The target is an AlpA family phage regulatory protein from Burkholderia.

Target sequence: MKPIYLDIESVSAAISLSPAVIHKLVRQEEFPKPRALSGRRVGWLTREIEEWAEARTPSEFLPPPNCGTGRRKANAHVPD

Starting antibody Fv, numbered sequentially along each chain: VH: QVQLVQSGAEVKKPGASVKVSCKAFGYTSDRGSVHWVRQAPGQGLEWVGWIDLYKGETRYAQKFQGRVTMTRDTSISTAYMELSRLRSDDTAVYYCARALSPYSSRFGSWGQGTMVTVSS VL: DIQMTQSPSSVSASVGDRVTIACQASQYVDFMLNWYQQRPGKAPQLLIYAADNLHSGVPSRFSGSGSGTDFTLTINSLQPEDFATYYCQQSFSETYTFGGGTKLEIK

Co-folded model of the target and the binder:
Amino acid sequence: MKPIYLDIESVSAAISLSPAVIHKLVRQEEFPKPRALSGRRVGWLTREIEEWAEARTPSEFLPPPNCGTGRRKANAHVPD
Amino acid sequence: QVQLVQSGAEVKKPGASVKVSCKAFGYTSDRGSVHWVRQAPGQGLEWVGWIDLYKGETRYAQKFQGRVTMTRDTSISTAYMELSRLRSDDTAVYYCARALSPYSSRFGSWGQGTMVTVSS
Amino acid sequence: DIQMTQSPSSVSASVGDRVTIACQASQYVDFMLNWYQQRPGKAPQLLIYAADNLHSGVPSRFSGSGSGTDFTLTINSLQPEDFATYYCQQSFSETYTFGGGTKLEIK
């Protein structure tokens, strides 16, 4: 069962951004705001994190080319 | 740079319903939200609720639960607020306000307000 | 709902004065606090968001501060156009709430 709410550490792990960067993005209104759970405790809805992630603009850069033999040649991309 | 234009003033009797429209002009996003805020004569601002423009999800202040319905028609960039079973203390100016991003909670663009008067 | 208490409810001041308006939340709201200005007969306009960020086009004589439950709006060197009613509004909870307003009047 996927968690409904994520704490800051779980969000950080899920999207590969530090807690400090996440808090900065929230303050700049560029990231989903956490929801109040109890008292001062907050959490992010997993659904909202996934929607934010899907809305990121894909990179226009190709993977770095490997140093293979061909140019264009054979391999204008870096294998994973 | 978004302009919001609301429908005209309404005079209603107690027990009736009113539906106020809020049409957006200029640059808009289907990922923002519209909030409704009212102000009784001589009183402060009171948040009524909001509607998410993309999914149509709504949230209402507790005192309006069961009496308010918020909808939108994205094909004409218009949001609506309907308030039923009107009482005299519903007499107020009703504003729409737009948040342009799903992550924004600030009301950067406001409509001109719609006066709703409820009297016998 | 989180209650927002503004003080004072009204203040008289002169052009050139410095005015401070307080806003207190009944519960923790982090930095999620906005300030609005409303001139008589007009819709409200955003001044400050996220406690201390000036909205585009707002003069630098306006500033906001605070976090948690206690917030302050400061207006330095009042101008004639600043005589209006000011509202704080929390956006931390699922249901937003406004403060009761502070009316700033010319002395």
């Amino acid at each position: 069962m996927k968690p409904i709410y994520l704490d800051i550490e779980s969000v950080s792990a899920a999207i590969s951004l530090s807690p400090a960067v996440i808090h900065k993005l929230v303050r700049q209104e560029e990231f989903p705001k956490p929801r109040a759970l109890s008292g001062r405790r907050v959490g992010w809805l997993t659904r909202e994190i996934e929607e934010w992630a899907e809305a990121r603009t894909p990179s226009e850069f190709l993977p770095p080319p490997n140093c293979g033999t061909g140019r264009r040649k054979a391999n204008a991309h870096v294998p994973d | 740079q978004v302009q919001l234009v609301q429908s005209g003033a309404e005079v209603k009797k107690p027990g009736a319903s009113v539906k106020v429209s809020c049409k957006a002009f200029g640059y808009t996003s289907d990922r923002g939200s519209v909030h409704w805020v009212r102000q009784a004569p001589g009183q402060g601002l009171e948040w009524v609720g909001w509607i998410d423009l993309y999914k149509g999800e709504t949230r209402y202040a507790q005192k309006f639960q069961g009496r308010v319905t918020m909808t939108r028609d994205t094909s004409i960039s218009t949001a609506y607020m309907e308030l039923s079973r009107l009482r005299s203390d519903d007499t107020a100016v009703y504003y729409c306000a737009r948040a342009l991003s799903p992550y924004s909670s600030r009301f950067g663009s406001w409509g001109q307000g719609t006066m709703v008067t409820v009297s016998s | 709902d989180i209650q927002m208490t503004q003080s004072p409810s009204s203040v008289s001041a002169s052009v050139g004065d410095r005015v401070t308006i307080a806003c207190q939340a009944s519960q923790y709201v982090d930095f999620m606090l906005n300030w609005y200005q409303q001139r008589p007969g007009k819709a409200p306009q955003l001044l400050i968001y996220a406690a201390d960020n000036l909205h585009s086009g707002v003069p630098s004589r306006f500033s906001g501060s605070g976090s948690g439950t206690d917030f302050t709006l400061t207006i330095n060197s009042l101008q004639p156009e600043d005589f209006a009613t000011y509202y704080c509004q929390q956006s931390f909870s699922e249901t937003y709430t406004f403060g009761g307003g502070t009316k700033l009047e010319i002395k």

All structures and changes in binding described here are computed predictions rather than measurements.

## Design 1: VL position 32

With VL M32F, the Fv outperforms the starting design in silico. The starting Fv cannot be placed reliably on the target, whereas VL Phe32, in CDR-L1, now rests against target Val26, Lys33 and Pro34. A rigid ring probably fits this largely nonpolar patch better than a flexible methionine does. This design becomes the reference.

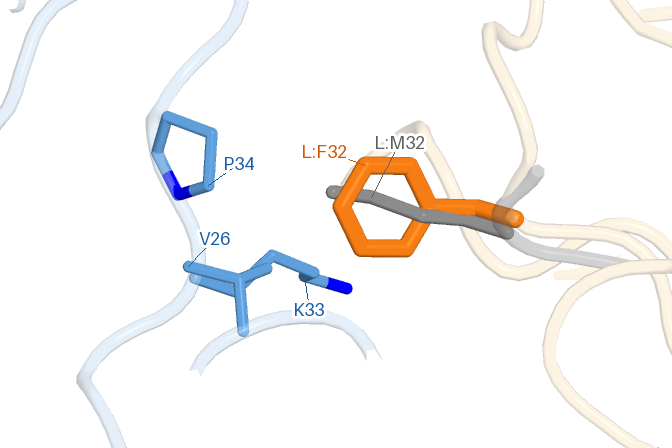
VL M32F with target Val26, Lys33 and Pro34, showing the old side chain in gray, the new one in orange and the target residues in blue. The close-ups each come from a single predicted structure, whose polar contacts are dashed; some don't hold up in repeat predictions, and the text doesn't count them.

## Design 2: VH 103 and VL 53

The modelled interface deteriorates sharply with VH Y103E + VL N53D. In the reference, VH Tyr103 of CDR-H3 lies against target Glu30, Phe31, Pro32 and Trp52, while VL Asn53 of CDR-L2 only grazes target Arg27. The mutant has no dependable binding mode. Replacing a well-packed ring with a carboxylate is the likelier cause, although the two mutations are not separated.

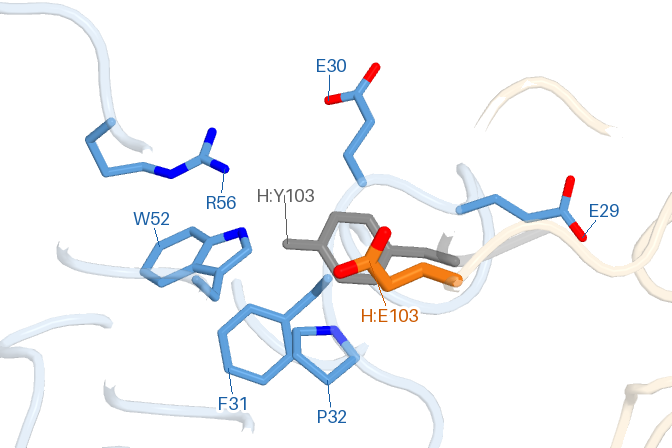
VH Y103E with target Glu30, Phe31, Pro32 and Trp52.

## Design 3: VH 102, VH 105 and VL 30

VH P102K + VH S105H + VL D30A performs on a par with the reference in silico and is not retained. VH Lys102 forms a salt bridge to target Glu51, where proline had no stable partner. VH His105 keeps the backbone hydrogen bond to target Glu29 and adds packing against Glu29 and Lys33, while VL position 30 stays unengaged. The added contacts do not explain the unchanged outcome.

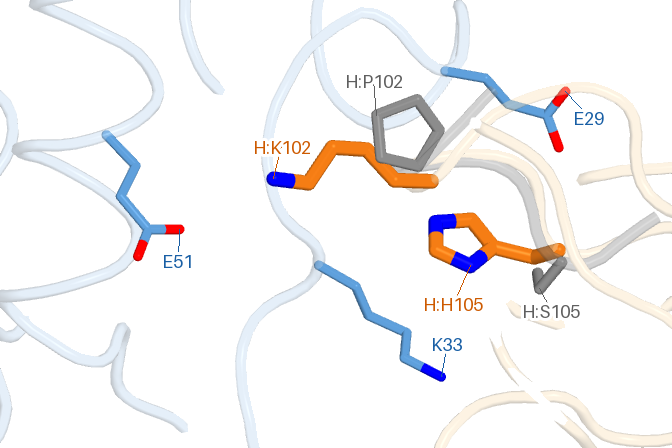
VH P102K + VH S105H with target Glu29, Lys33 and Glu51.

## Design 4: two CDR-H3 serines

VH S104A + VH S105H leaves the modelled interface about as good as before, so the reference stands. Alanine lacks the hydroxyl of VH Ser104 and loses its hydrogen bond to target Glu29. Meanwhile, VH His105 adds hydrogen bonds to that glutamate and to the backbone of target Val26. The loss and the gains may offset each other.

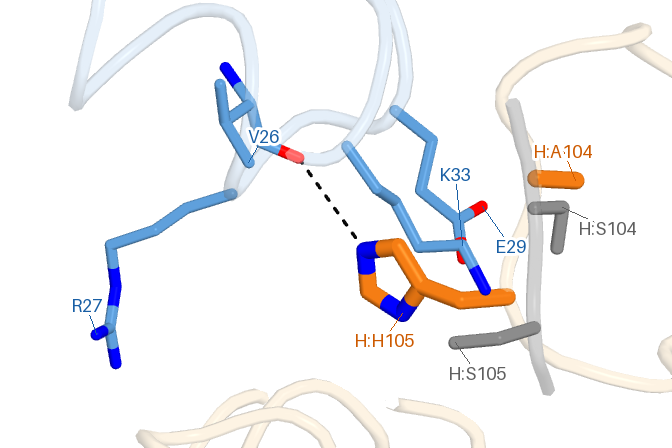
VH S104A + VH S105H with target Val26, Arg27, Glu29 and Lys33.

## Design 5: VL position 30

The modelled interface improves with VL D30M. The aspartate in CDR-L1 makes no lasting contact, but methionine reaches target Pro34. Its longer, nonpolar side chain plausibly extends the hydrophobic patch that VL Phe32 forms with the same proline. The mutation joins the reference.

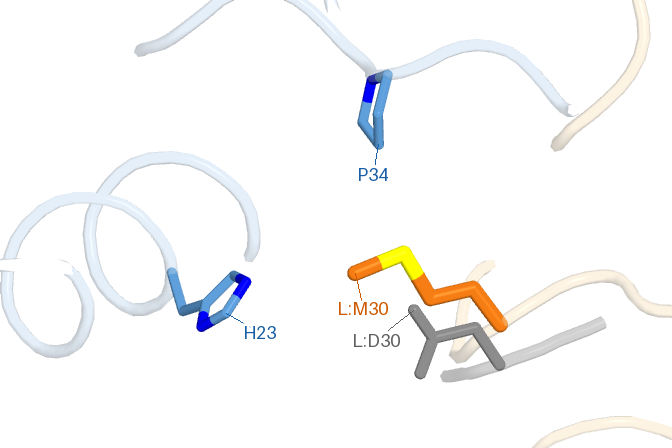
VL D30M with target His23 and Pro34.

## Design 6: the three VL loops

VL F31E + VL A50G + VL S93E underperforms the reference in silico. VL position 31 trades aromatic packing against target Val26 and Arg27 for a salt bridge to Arg27, and VL position 50 loses its backbone hydrogen bond to that arginine. VL Glu93 gives up serine's faint contact with target Lys33. The new ion pair apparently does not repay these losses, even with VL Met30 now reaching target Val42.

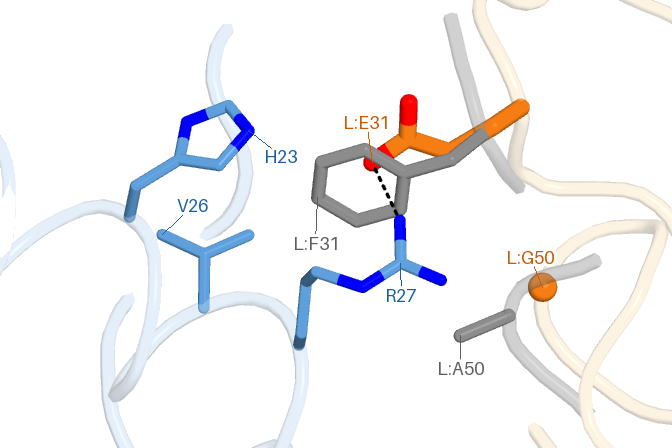
VL F31E + VL A50G with target His23, Val26 and Arg27.

## Design 7: VH positions 105 and 108

Carrying VH S105H + VH G108A, the Fv outperforms the reference in silico and replaces it. VH His105 preserves serine's backbone hydrogen bond to target Glu29 and leans against target Lys33, which also gains a hydrogen bond from the backbone of VL Phe92. VH position 108 has no persistent contact before or after. Alanine there might steady CDR-H3, but neither mutation is tested alone.

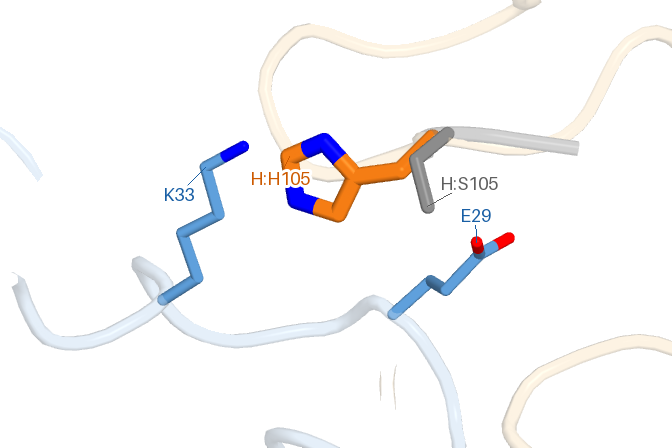
VH S105H with target Glu29 and Lys33.

## Design 8: VH 101 and VL 30

VH S101R + VL M30N underperforms by a wide margin in silico. VH Arg101 forms a salt bridge with target Glu30, where serine only brushed target Glu29, but VL Asn30 loses methionine's packing against target Pro34. Like aspartate and alanine, asparagine seems too short to reach that proline. The bulky arginine may carry a cost of its own.

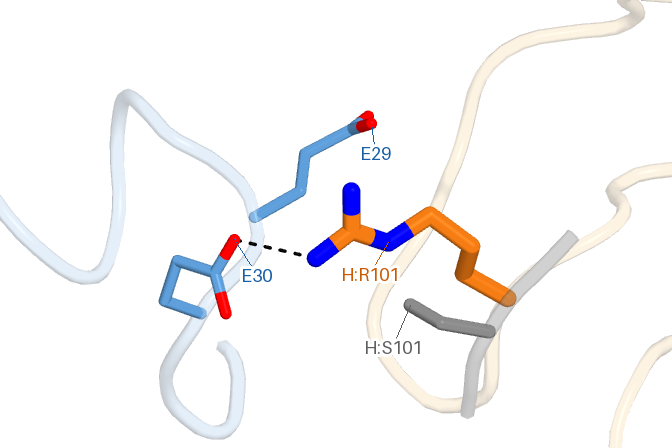
VH S101R with target Glu29 and Glu30.

## Design 9: VH positions 104 and 105

With VH S104R + VH H105E, the modelled interface deteriorates greatly. VH Arg104 loses serine's hydrogen bond to target Glu29 and finds no replacement. VH Glu105 pairs with target Lys33 but brings its negative charge close to target Glu29. Neighbouring loop residues gain hydrogen bonds to that glutamate, while VH Tyr103 parts from target Trp52, suggesting that the loop shifts at the expense of its aromatic packing.

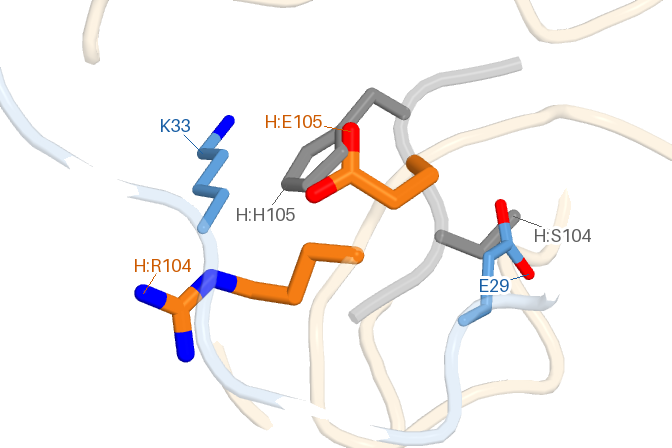
VH S104R + VH H105E with target Glu29 and Lys33.

## Design 10: VH 106, VL 49 and VL 96

In silico, VH R106Y + VL Y49Q + VL Y96E underperforms the reference. VH Tyr106 still lies against target Glu29 but offers a hydrogen bond in place of arginine's salt bridge. The same glutamate loses its packing with framework residue VL Tyr49 and its backbone hydrogen bond from VH His105. VL Glu96 loses a marginal contact with target Lys33. A looser hold on target Glu29 is a reasonable explanation.

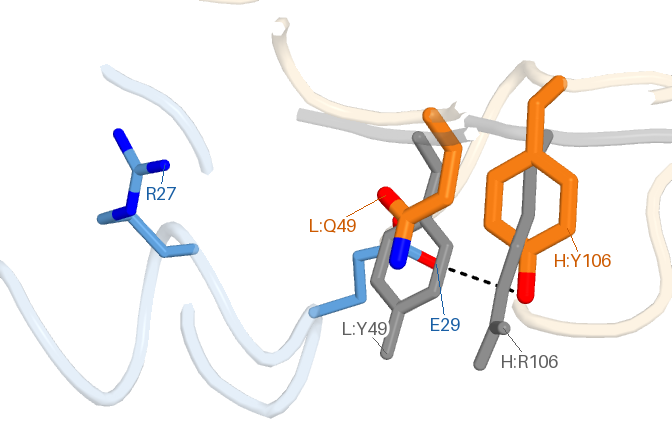
VH R106Y + VL Y49Q with target Arg27 and Glu29.

## Design 11: VL positions 32 and 96

VL F32E + VL Y96E causes the modelled interface to deteriorate severely. VL Glu32 still touches target Lys33 but abandons Val26 and Pro34, and VL Glu96 again finds no stable partner. Target Lys33 gains no salt bridge from either glutamate and loses its contacts with VH His105 and VL Phe92. This site appears to need nonpolar coverage more than an opposing charge.

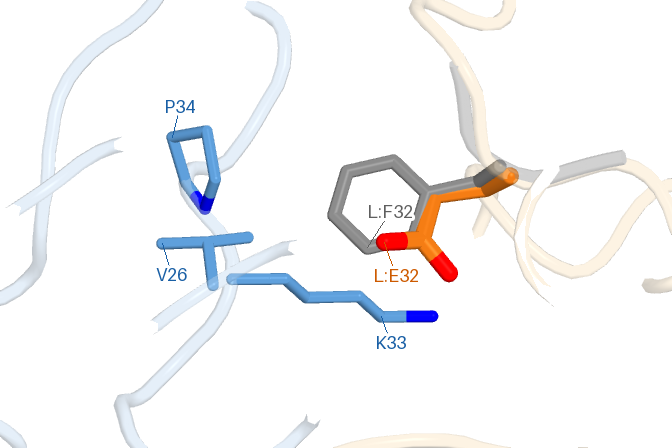
VL F32E with target Val26, Lys33 and Pro34.

## Design 12: two VL phenylalanines

The Fv bearing VL F32S + VL F92D heavily underperforms in silico. VL Ser32 offers a hydrogen bond to target Lys33 in place of the ring's broad packing. In CDR-L3, VL Asp92 loses both the backbone hydrogen bond to that lysine and the contact with target Ala36. CDR-H3 also sheds contacts with target Glu29, so removing both rings seems to unsettle the wider interface.

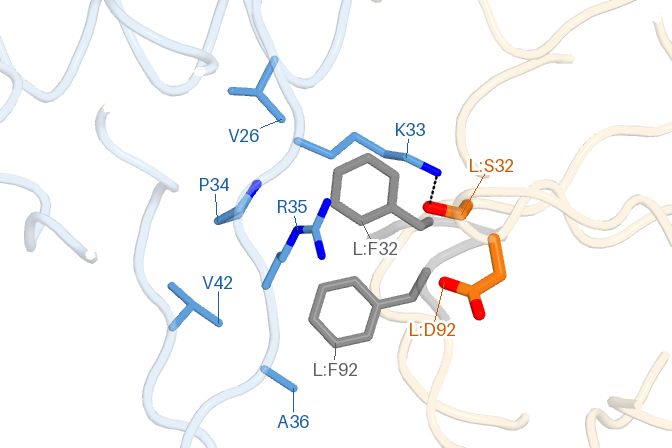
VL F32S + VL F92D with target Val26, Lys33, Pro34 and Ala36.

## Design 13: neighbours in CDR-L3

The modelled interface deteriorates with VL F92I + VL S93T. VL Ile92 still meets target Ala36 but loses the backbone hydrogen bond to Lys33, and VL position 93 remains peripheral. VL Met30 moves from target Pro34 to His23, while VH His105 gains contacts with target Val26 and Glu29. Adjacent β-branched residues may alter the loop's backbone enough to reseat the Fv.

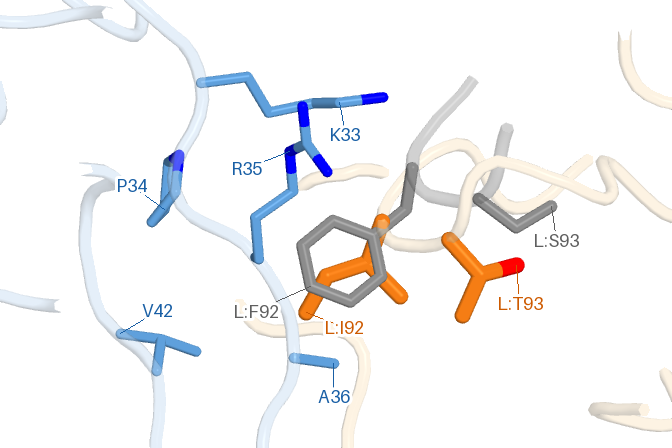
VL F92I + VL S93T with target Lys33, Pro34 and Ala36.

## Design 14: VH position 103

VH Y103W roughly matches the reference in silico and is not carried forward. Tryptophan keeps tyrosine's contacts with target Glu30, Phe31, Pro32 and Trp52, exchanging Glu29 for Ala55. This surface appears to accept either aromatic residue, with no predicted benefit from the larger one.

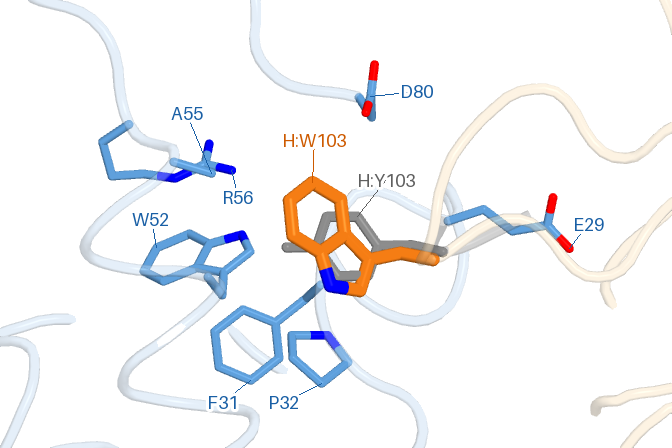
VH Y103W with target Phe31, Pro32, Trp52 and Ala55.

## Design 15: VH 102, VH 105 and VL 53

VH P102K + VH H105Y + VL N53S outperforms the reference in silico, and all three mutations are kept. VH Lys102 again adds a salt bridge to target Glu51. VH Tyr105 retains the backbone hydrogen bond to target Glu29, packs against Arg27 and Glu29 instead of Lys33, and hydrogen bonds to the Arg27 backbone, a role that VL position 53 relinquishes. A potentially repulsive approach between VH Lys55 and target Arg47 also disappears. Since VH P102K was part of the neutral design 3, its salt bridge alone may not account for the gain.

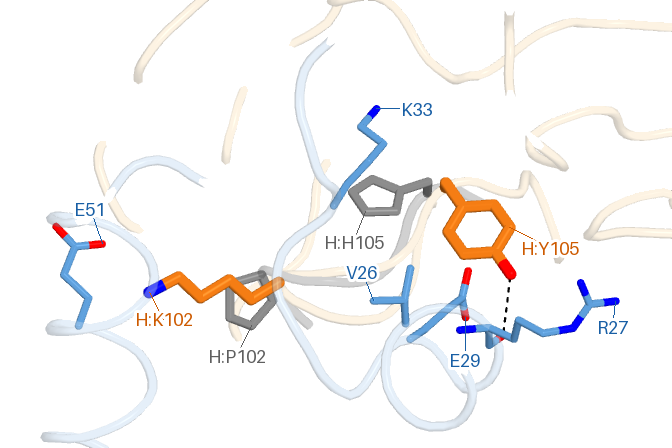
VH P102K + VH H105Y with target Arg27, Glu29 and Glu51.

## The final design and the target's preferences

Design 15 is the best overall, far outperforming the starting Fv in silico with a confidently predicted interface. Relative to the start, it carries VH P102K + VH S105Y + VH G108A + VL D30M + VL M32F + VL N53S.

Final sequence: VH: QVQLVQSGAEVKKPGASVKVSCKAFGYTSDRGSVHWVRQAPGQGLEWVGWIDLYKGETRYAQKFQGRVTMTRDTSISTAYMELSRLRSDDTAVYYCARALSKYSYRFASWGQGTMVTVSS VL: DIQMTQSPSSVSASVGDRVTIACQASQYVMFFLNWYQQRPGKAPQLLIYAADSLHSGVPSRFSGSGSGTDFTLTINSLQPEDFATYYCQQSFSETYTFGGGTKLEIK

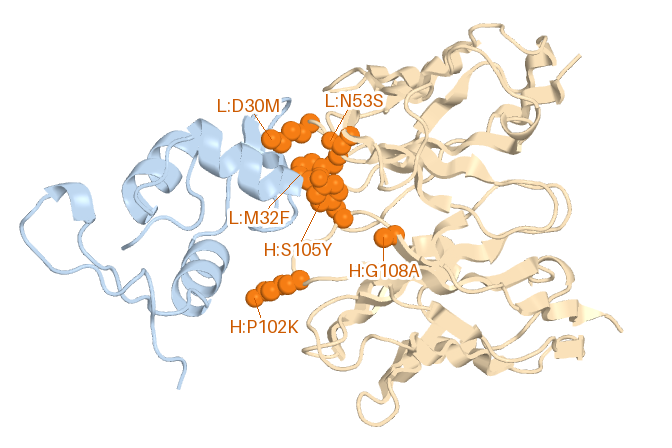
The final complex, with the target in pale blue, the Fv in pale orange and side chains that differ from the start as orange spheres.

The predictions favor nonpolar packing on two neighbouring target surfaces. VL Phe31, Phe32 and Phe92, together with the long side chain of VL Met30, cover the region around target Val26, Lys33, Pro34 and Ala36. Tyrosine or tryptophan at VH position 103 covers target Phe31, Pro32 and Trp52. Only VL M32F and VL D30M show predicted gains in isolation, so the remaining preferences are less certain.

Around these surfaces, the models favor well-placed polar partners. Target Glu29 is held by the small hydroxyl side chain of VH Ser104, the backbone and ring of VH Tyr105, and the positive charge of VH Arg106. VH Lys55 and Lys102 pair with target Glu51, while VL Asp52 and Glu94 pair with target Arg27 and Arg35, respectively.

The predictions disfavor replacing the interface aromatics with acidic or small polar residues, shortening VL Met30, placing negative charge beside target Glu29, and disturbing the backbone hydrogen bond from VL position 92 to target Lys33. Designs that add a salt bridge fare best in these models when they also preserve the existing hydrophobic packing.